# Reading a nanobody interface on an MmcQ/YjbR family protein

A phenylalanine sits on a helix of the target, an MmcQ/YjbR family DNA-binding protein from Actinomycetes, with acidic residues close by. What should a nanobody place against such a surface?

Target sequence: MATWDDVRRIALGLPDVAETRPGEWRAPRGLVVWERPLRKADLEFLGDDAPTGPILGARTPDVETQQALVTEEPEVFFVTPHFHGYPGVLVLLDAIDADRLEELVVEAWSTRVPAKVAGPVVAERARLARERADRGP

Starting nanobody: EVQLVESGGGLVQTGGSLRLSCTASGSIFYFITMGWYRQVPGTQYELVAGIRRDGSIKYEDSVKGRFTISRDNAKNTLYLQMNSLKPEDTGMYYCAGRRKGSTRFSWGQGTQVTVSS

The predicted pose of the binder on its target:
Amino acid sequence: MATWDDVRRIALGLPDVAETRPGEWRAPRGLVVWERPLRKADLEFLGDDAPTGPILGARTPDVETQQALVTEEPEVFFVTPHFHGYPGVLVLLDAIDADRLEELVVEAWSTRVPAKVAGPVVAERARLARERADRGP
Amino acid sequence: EVQLVESGGGLVQTGGSLRLSCTASGSIFYFITMGWYRQVPGTQYELVAGIRRDGSIKYEDSVKGRFTISRDNAKNTLYLQMNSLKPEDTGMYYCAGRRKGSTRFSWGQGTQVTVSS
Repeated sequence: MATWDDVRRIALGLPDVAETRPGEWRAPRGLVVWERPLRKADLEFLGDDAPTGPILGARTPDVETQQALVTEEPEVFFVTPHFHGYPGVLVLLDAIDADRLEELVVEAWSTRVPAKVAGPVVAERARLARERADRGP
Repeated sequence: EVQLVESGGGLVQTGGSLRLSCTASGSIFYFITMGWYRQVPGTQYELVAGIRRDGSIKYEDSVKGRFTISRDNAKNTLYLQMNSLKPEDTGMYYCAGRRKGSTRFSWGQGTQVTVSS
């Protein structure tokens, strides 16, 4: 289970990210992640099925990635019609662990900075993930 | 999985009318919520009108009195009657339907509405 302190720590630890307004974390090319409580229209659409708890919005590389997250991990990720065709996803903060949150935030950030800024960070994280898998449980 | 297909869009003059249809490949009875959404290029989708299975209806303020949403379970079709059209109504219109117990929803391909001066 992740917290807003985890979101803030991870986002602000990435190059060129700032909290430009309370609950909005941006990089030079735009919004990376943000606090996104359900709006009135969302609640009207979802009715009694509306998720509860803190909700994070996160940029995705594309709509295909949004759809894959929602399909493969529906207990963590969802969208509303407002997000259709928009490369972003809603995240149930109480359902995501901190390591998964970091992966999500880094990927969101990588879409909002130049490739020369993103590349080294993404490559280092992929290397560390491979080392963890090779060590096994 | 139920597929949704929108039709009935087109070019119409200010003050004109269009009727949009959203036909499902299966029963719409199981959709607890259905709605019409529209996008002006460069924006996200906004609710135009929603209808629940219990009959409750919601309209965006800018369309109240001009648009009417309805559903026909026998034809598995959702409708949007659009009267007194304005250039501001121009956009891509999509229908969406959601079953009870999930945030997952079905979404159509869209139909373009263009209202000329």

Nothing here comes from a binding experiment; every structure and outcome is a prediction. Residues are numbered sequentially along each chain, not by an antibody scheme.

At the start, the nanobody's CDR1 and CDR3 loops meet that phenylalanine, the target's Phe45, while CDR2 reaches the target's Glu44. Framework residues lie against the target's Pro81, His82 and His84. Every substitution is in the nanobody, and each design is compared with its parent, the best design up to that point.

## Arg52 to His, Phe105 to Ile

What happens with His for Arg52 in CDR2 and Ile for Phe105 in CDR3? The design ranks lower. Arg52 hydrogen-bonds to the backbone of the target's Glu44, whereas His finds no lasting partner. Ile105 keeps Phe105's contacts with the target's Phe45, Val79, Thr80 and Pro81, but the nanobody's Thr33 and Gln44 lose hydrogen bonds to the target backbone. Either substitution could be responsible.

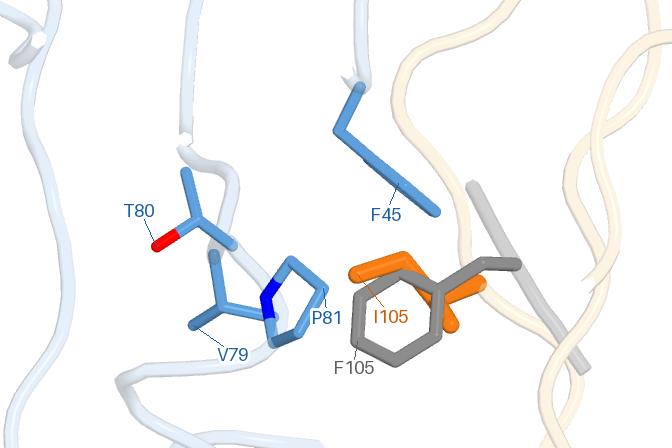
Phe105 to Ile beside the target's Phe45, Val79, Thr80 and Pro81, with the old side chain gray, the new one orange and the target blue. In every panel, a dashed line is a polar contact in that particular model; the discussion ignores those that don't recur across predictions.

## Arg52 to Leu

And if Arg52 alone changes, to Leu? Predicted binding is far worse, and the nanobody cannot be placed reliably. Like His, Leu is shorter than Arg, and it has no side-chain donor for the target's Glu44 backbone. This parent seems to need Arg's long polar reach.

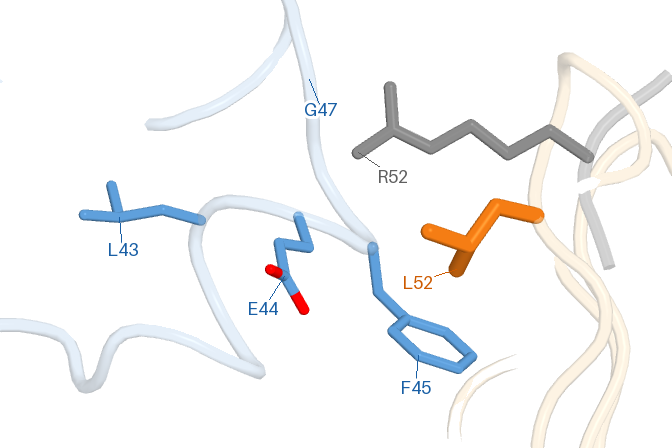
Arg52 to Leu near the target's Glu44 and Phe45.

## Ala96 to Ser, Gly101 to Pro

How does CDR3 respond to Ser at 96 and Pro at 101? The pair is expected to reduce affinity sharply, and no dependable complex emerges. In the parent, Ala96 touches the target's Phe45 and the Gly101 backbone hydrogen-bonds to the target's Asp49. Ser adds polarity beside a ring, while Pro stiffens the loop and lacks a backbone NH; either might interfere.

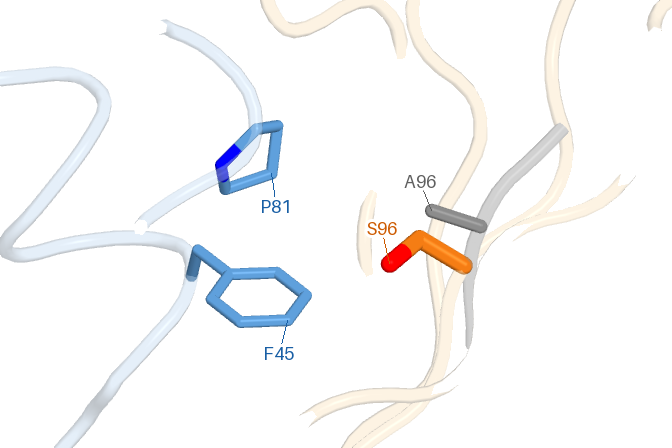
Ala96 to Ser with the target's Phe45 and Pro81.

## Lys100 to Arg, Phe105 to Leu

What about two conservative CDR3 substitutions, Lys100 to Arg and Phe105 to Leu? This design ranks far lower, its placement uncertain. Lys100 only grazes the target's Asp49, and Arg preserves the charge. Suspicion falls more on Leu, which lacks the flat ring that lies between the target's Phe45 and Pro81, though the pair cannot settle it.

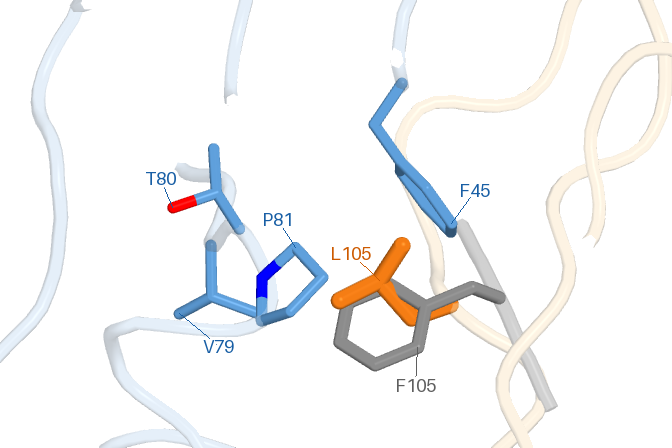
Phe105 to Leu among the target's Phe45, Val79, Thr80 and Pro81.

## Lys58 to Arg, Phe105 to Leu

Suppose Phe105 to Leu comes with Lys58 to Arg in CDR2 instead? The nanobody is again predicted to bind far worse, without a trustworthy arrangement. Lys58 forms a salt bridge with the target's Glu44, which Arg could in principle keep. Leu105 is common to both designs, strengthening the suspicion against it.

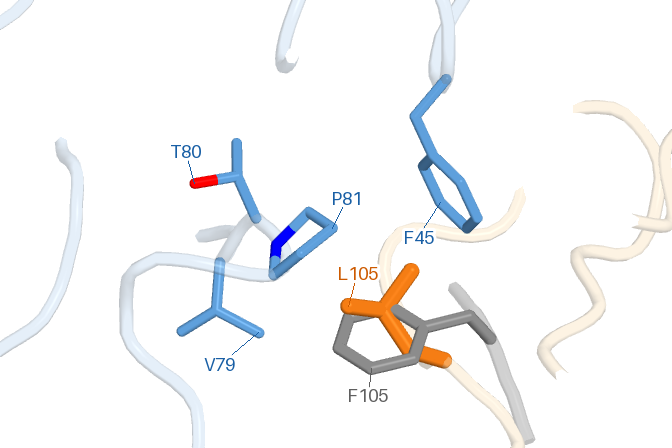
Phe105 to Leu with the target's Phe45, Val79, Thr80 and Pro81.

## Arg98 to Tyr, Phe105 to Val

Where do Arg98 to Tyr and Phe105 to Val, both in CDR3, leave the design? It ranks far lower, and its position on the target is unresolved. Arg98 lies along the target's Phe45 and Leu46, hydrogen-bonds to their backbone and forms a salt bridge with the target's Asp49. Tyr cannot supply that charge, and Val offers much less surface than Phe, so both may contribute.

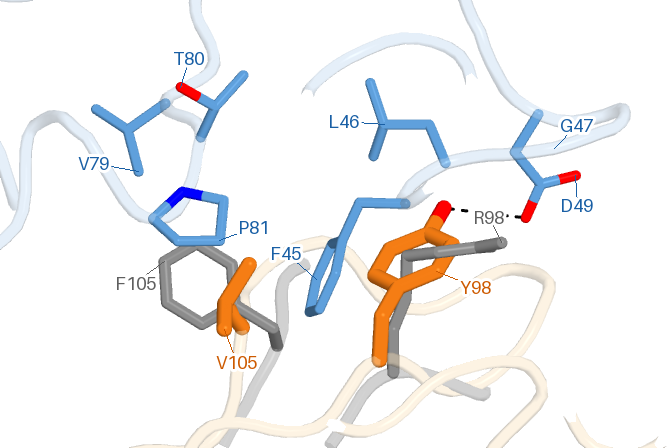
Arg98 to Tyr and Phe105 to Val near the target's Phe45, Leu46, Asp49 and Pro81.

## Arg98 to Lys, Phe105 unchanged, Lys100 to Ile

What follows from Lys at 98 together with Ile at 100? A large loss of affinity is predicted, with no convincing complex. Lys keeps Arg98's charge but lacks the branched guanidinium group that can serve several acceptors at once. That may matter, although Ile100 also removes a positive charge near the target's Asp49.

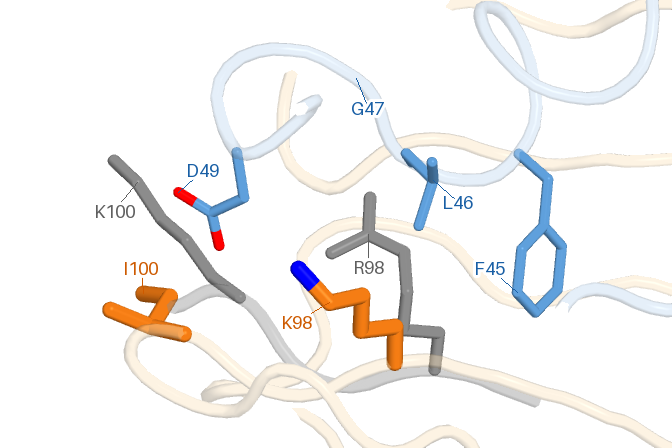
Arg98 to Lys and Lys100 to Ile beside the target's Phe45, Leu46 and Asp49.

## Phe105 to Ser

What does Phe105 to Ser do by itself? It ranks far lower and leaves the binding geometry in doubt. A small polar side chain presumably cannot cover the largely nonpolar patch from the target's Phe45 to Pro81. Here the loss belongs to position 105 alone.

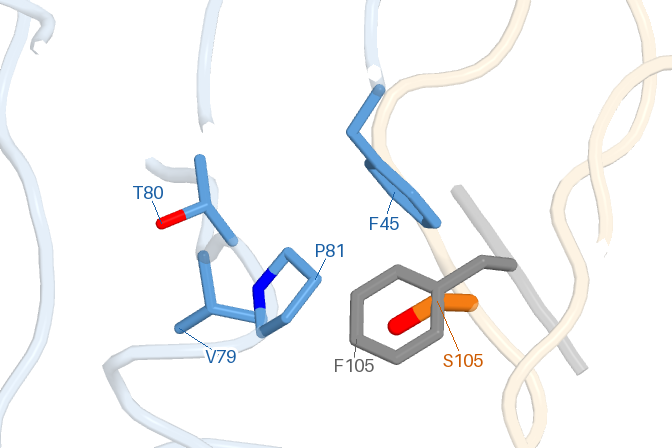
Phe105 to Ser facing the target's Phe45, Val79, Thr80 and Pro81.

## Thr33 to Ser, Lys58 to Tyr

How do Thr33 to Ser in CDR1 and Lys58 to Tyr in CDR2 fare? Together they are expected to enhance affinity, and this design becomes the parent. Ser33 retains Thr's contact with the target's Phe45 and the hydrogen bond to its backbone. Tyr58 gives up the salt bridge but rests against the target's Lys40 as well as Glu44. Its broad ring may suit the carbon stems of those side chains, though the credit cannot be divided.

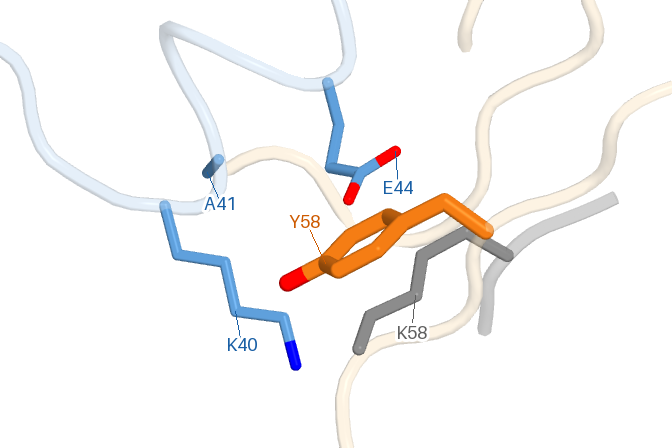
Lys58 to Tyr against the target's Lys40, Ala41 and Glu44.

## Tyr58 to Phe, Arg98 to Val

What comes of changing Tyr58 to Phe and Arg98 to Val? The design is predicted to bind far worse. Phe58 still meets the target's Glu44 but no longer Lys40. Val98 touches only the target's Phe45, forfeiting the backbone hydrogen bonds and the salt bridge to Asp49. That looks like the heavier loss, but neither substitution is tested alone.

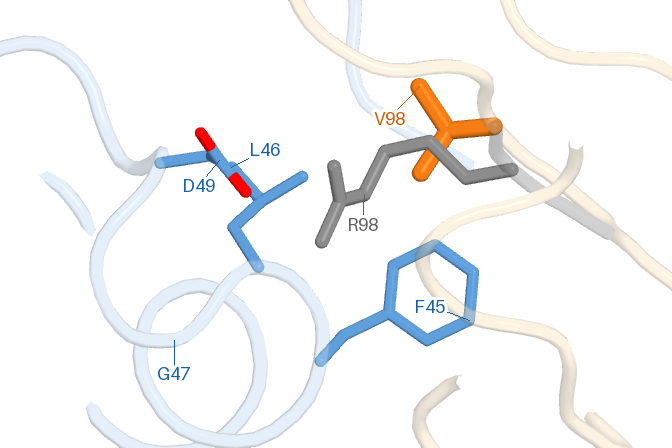
Arg98 to Val near the target's Phe45, Leu46 and Asp49.

## Tyr58 to Ser

And Tyr58 to Ser on its own? The result ranks far lower. Ser reaches the target's Glu44 but not Lys40. Elsewhere, the nanobody's Tyr37 and Ala96 lose the target's Phe45, and its Arg52 loses a salt bridge with Glu44. A hydroxyl alone appears insufficient; Tyr's length and ring may help seat the nanobody on this helix.

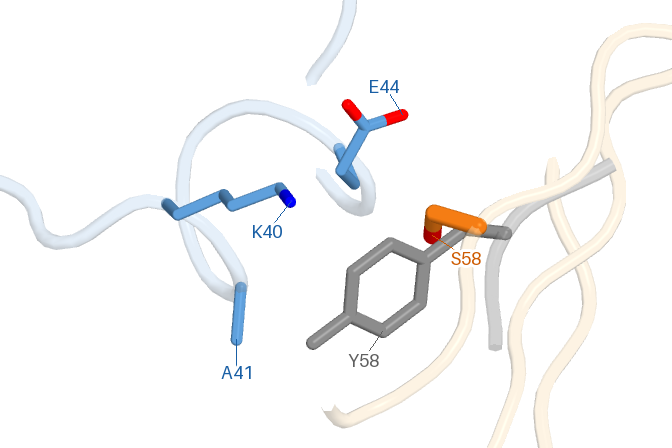
Tyr58 to Ser beside the target's Lys40, Ala41 and Glu44.

## Thr103 to Leu

What is the effect of Thr103 to Leu in CDR3? Predicted binding is better, and Leu103 is carried into the new parent. Both side chains contact the target's Leu46, Pro51 and Phe78. All are nonpolar, so the larger, more hydrophobic Leu probably fits the same neighbours more snugly.

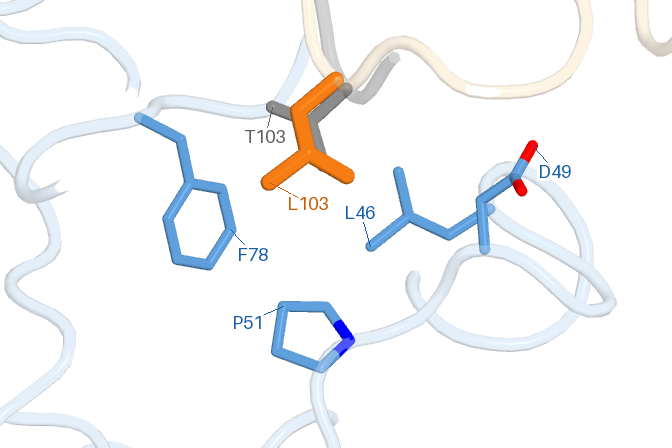
Thr103 to Leu with the target's Leu46, Asp49, Pro51 and Phe78.

## Met34 to Trp, Arg98 to Pro

What if Met34 in CDR1 becomes Trp and Arg98 becomes Pro? Expected affinity falls steeply, and the complex cannot be modelled with confidence. Met34 only brushes the target's Phe45 and usually points into a nanobody's core, where Trp might crowd the fold. Pro can reproduce none of Arg98's side-chain bonds to the target. Either could explain the drop.

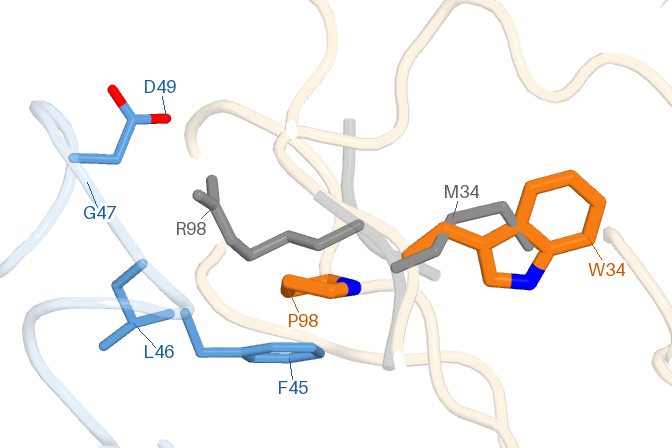
Met34 to Trp and Arg98 to Pro near the target's Phe45, Leu46 and Asp49.

## Ile32 to Asp, Lys100 to Ala

How does Ile32 to Asp in CDR1 combine with Lys100 to Ala? The design ranks higher and takes over as parent. Ile32 has no persistent target contact, while Asp32 sits near the like-charged Asp49 of the target. Ala100, like Lys, hardly meets that residue. The nanobody's Leu103 gains contact with Asp49, but its Arg52 loses both hydrogen bond and salt bridge to the target's Glu44. These contacts do not explain the gain.

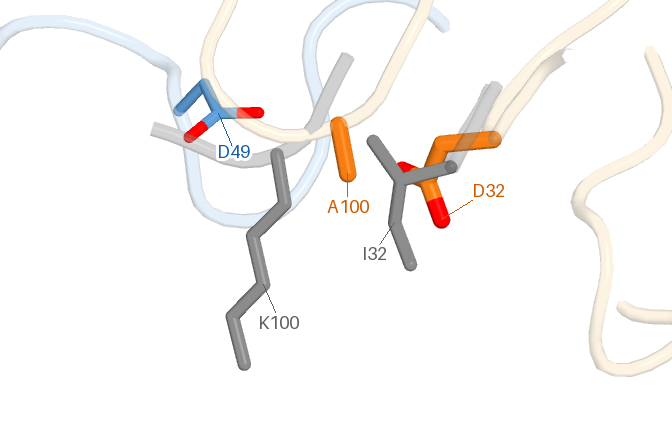
Ile32 to Asp and Lys100 to Ala around the target's Asp49.

## Leu103 to His, Arg104 to Asn

What do Leu103 to His and Arg104 to Asn bring to CDR3? They are expected to reduce affinity. His103 hydrogen-bonds to the backbone of the target's Asp49 and keeps Pro51 and Phe78, but loses Leu46. Position 104 is peripheral with either residue. The nanobody's Ser33 and Leu47 also lose packing against the target's Phe45. The new polar bond may not repay the lost nonpolar contact, though Asn104 could contribute.

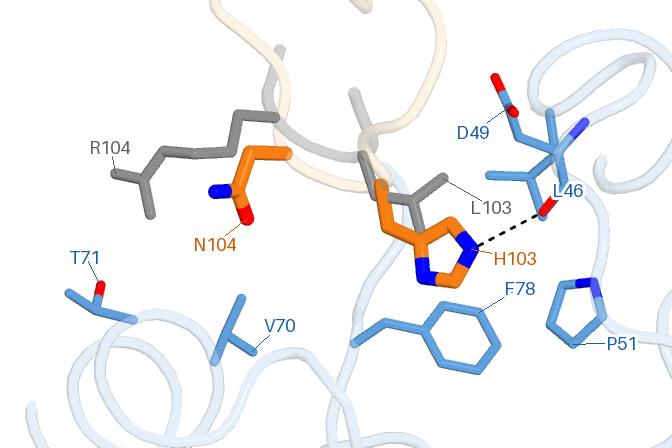
Leu103 to His and Arg104 to Asn near the target's Leu46, Asp49, Pro51 and Phe78.

## Ser33 to Ala, Tyr58 to Asn

How about Ser33 to Ala with Tyr58 to Asn? This design ranks lower. Ala33 still touches the target's Phe45 but has no hydroxyl for its backbone. Of Tyr58's partners on the target, now Lys40, Ala41 and Glu44, Asn keeps only Glu44. Both losses plausibly count.

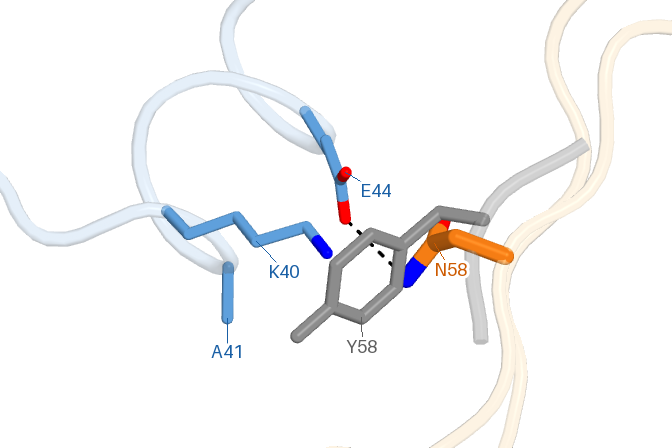
Tyr58 to Asn beside the target's Lys40, Ala41 and Glu44.

## What this target asks of a binder

The best design overall carries Asp32, Ser33, Tyr58, Ala100 and Leu103. It ranks far higher than the start, and its interface is predicted with confidence.

Final nanobody: EVQLVESGGGLVQTGGSLRLSCTASGSIFYFDSMGWYRQVPGTQYELVAGIRRDGSIYYEDSVKGRFTISRDNAKNTLYLQMNSLKPEDTGMYYCAGRRAGSLRFSWGQGTQVTVSS

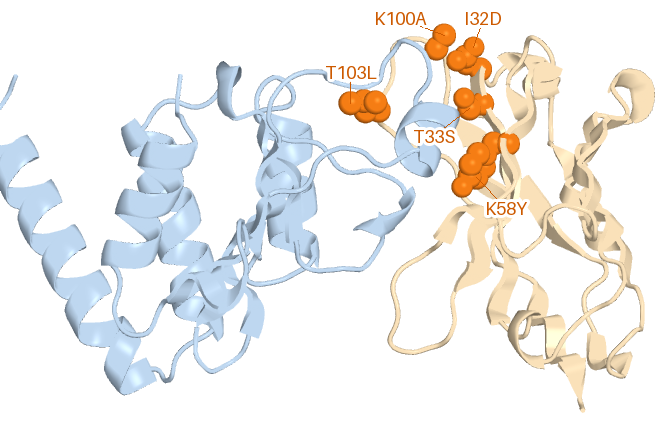
The final complex, with the target pale blue, the nanobody pale orange and side chains that differ from the start as orange spheres.

The predictions favor surrounding the target's Phe45. The nanobody's Phe105 spans it and Pro81, Arg98 bonds to its backbone and pairs with Asp49, and a small hydroxyl residue at 33 adds a backbone hydrogen bond. To either side, they favor Tyr58 along the target's Lys40, Ala41 and Glu44, and hydrophobic Leu103 against its Leu46, Pro51 and Phe78. The framework's Tyr37, Gln44, Tyr45 and Trp107 hold the target's stretch from Pro81 to Tyr86, though none is varied.

The predictions argue against shrinking Phe105 or Tyr58, and every design replacing Arg98 ranks far lower, albeit always with another substitution. Replacing Arg52 also fares poorly, although its bonds are absent from the final model. Asp32 and Ala100 are supported only as a pair, and give no general reason to put an acid beside the target's Asp49.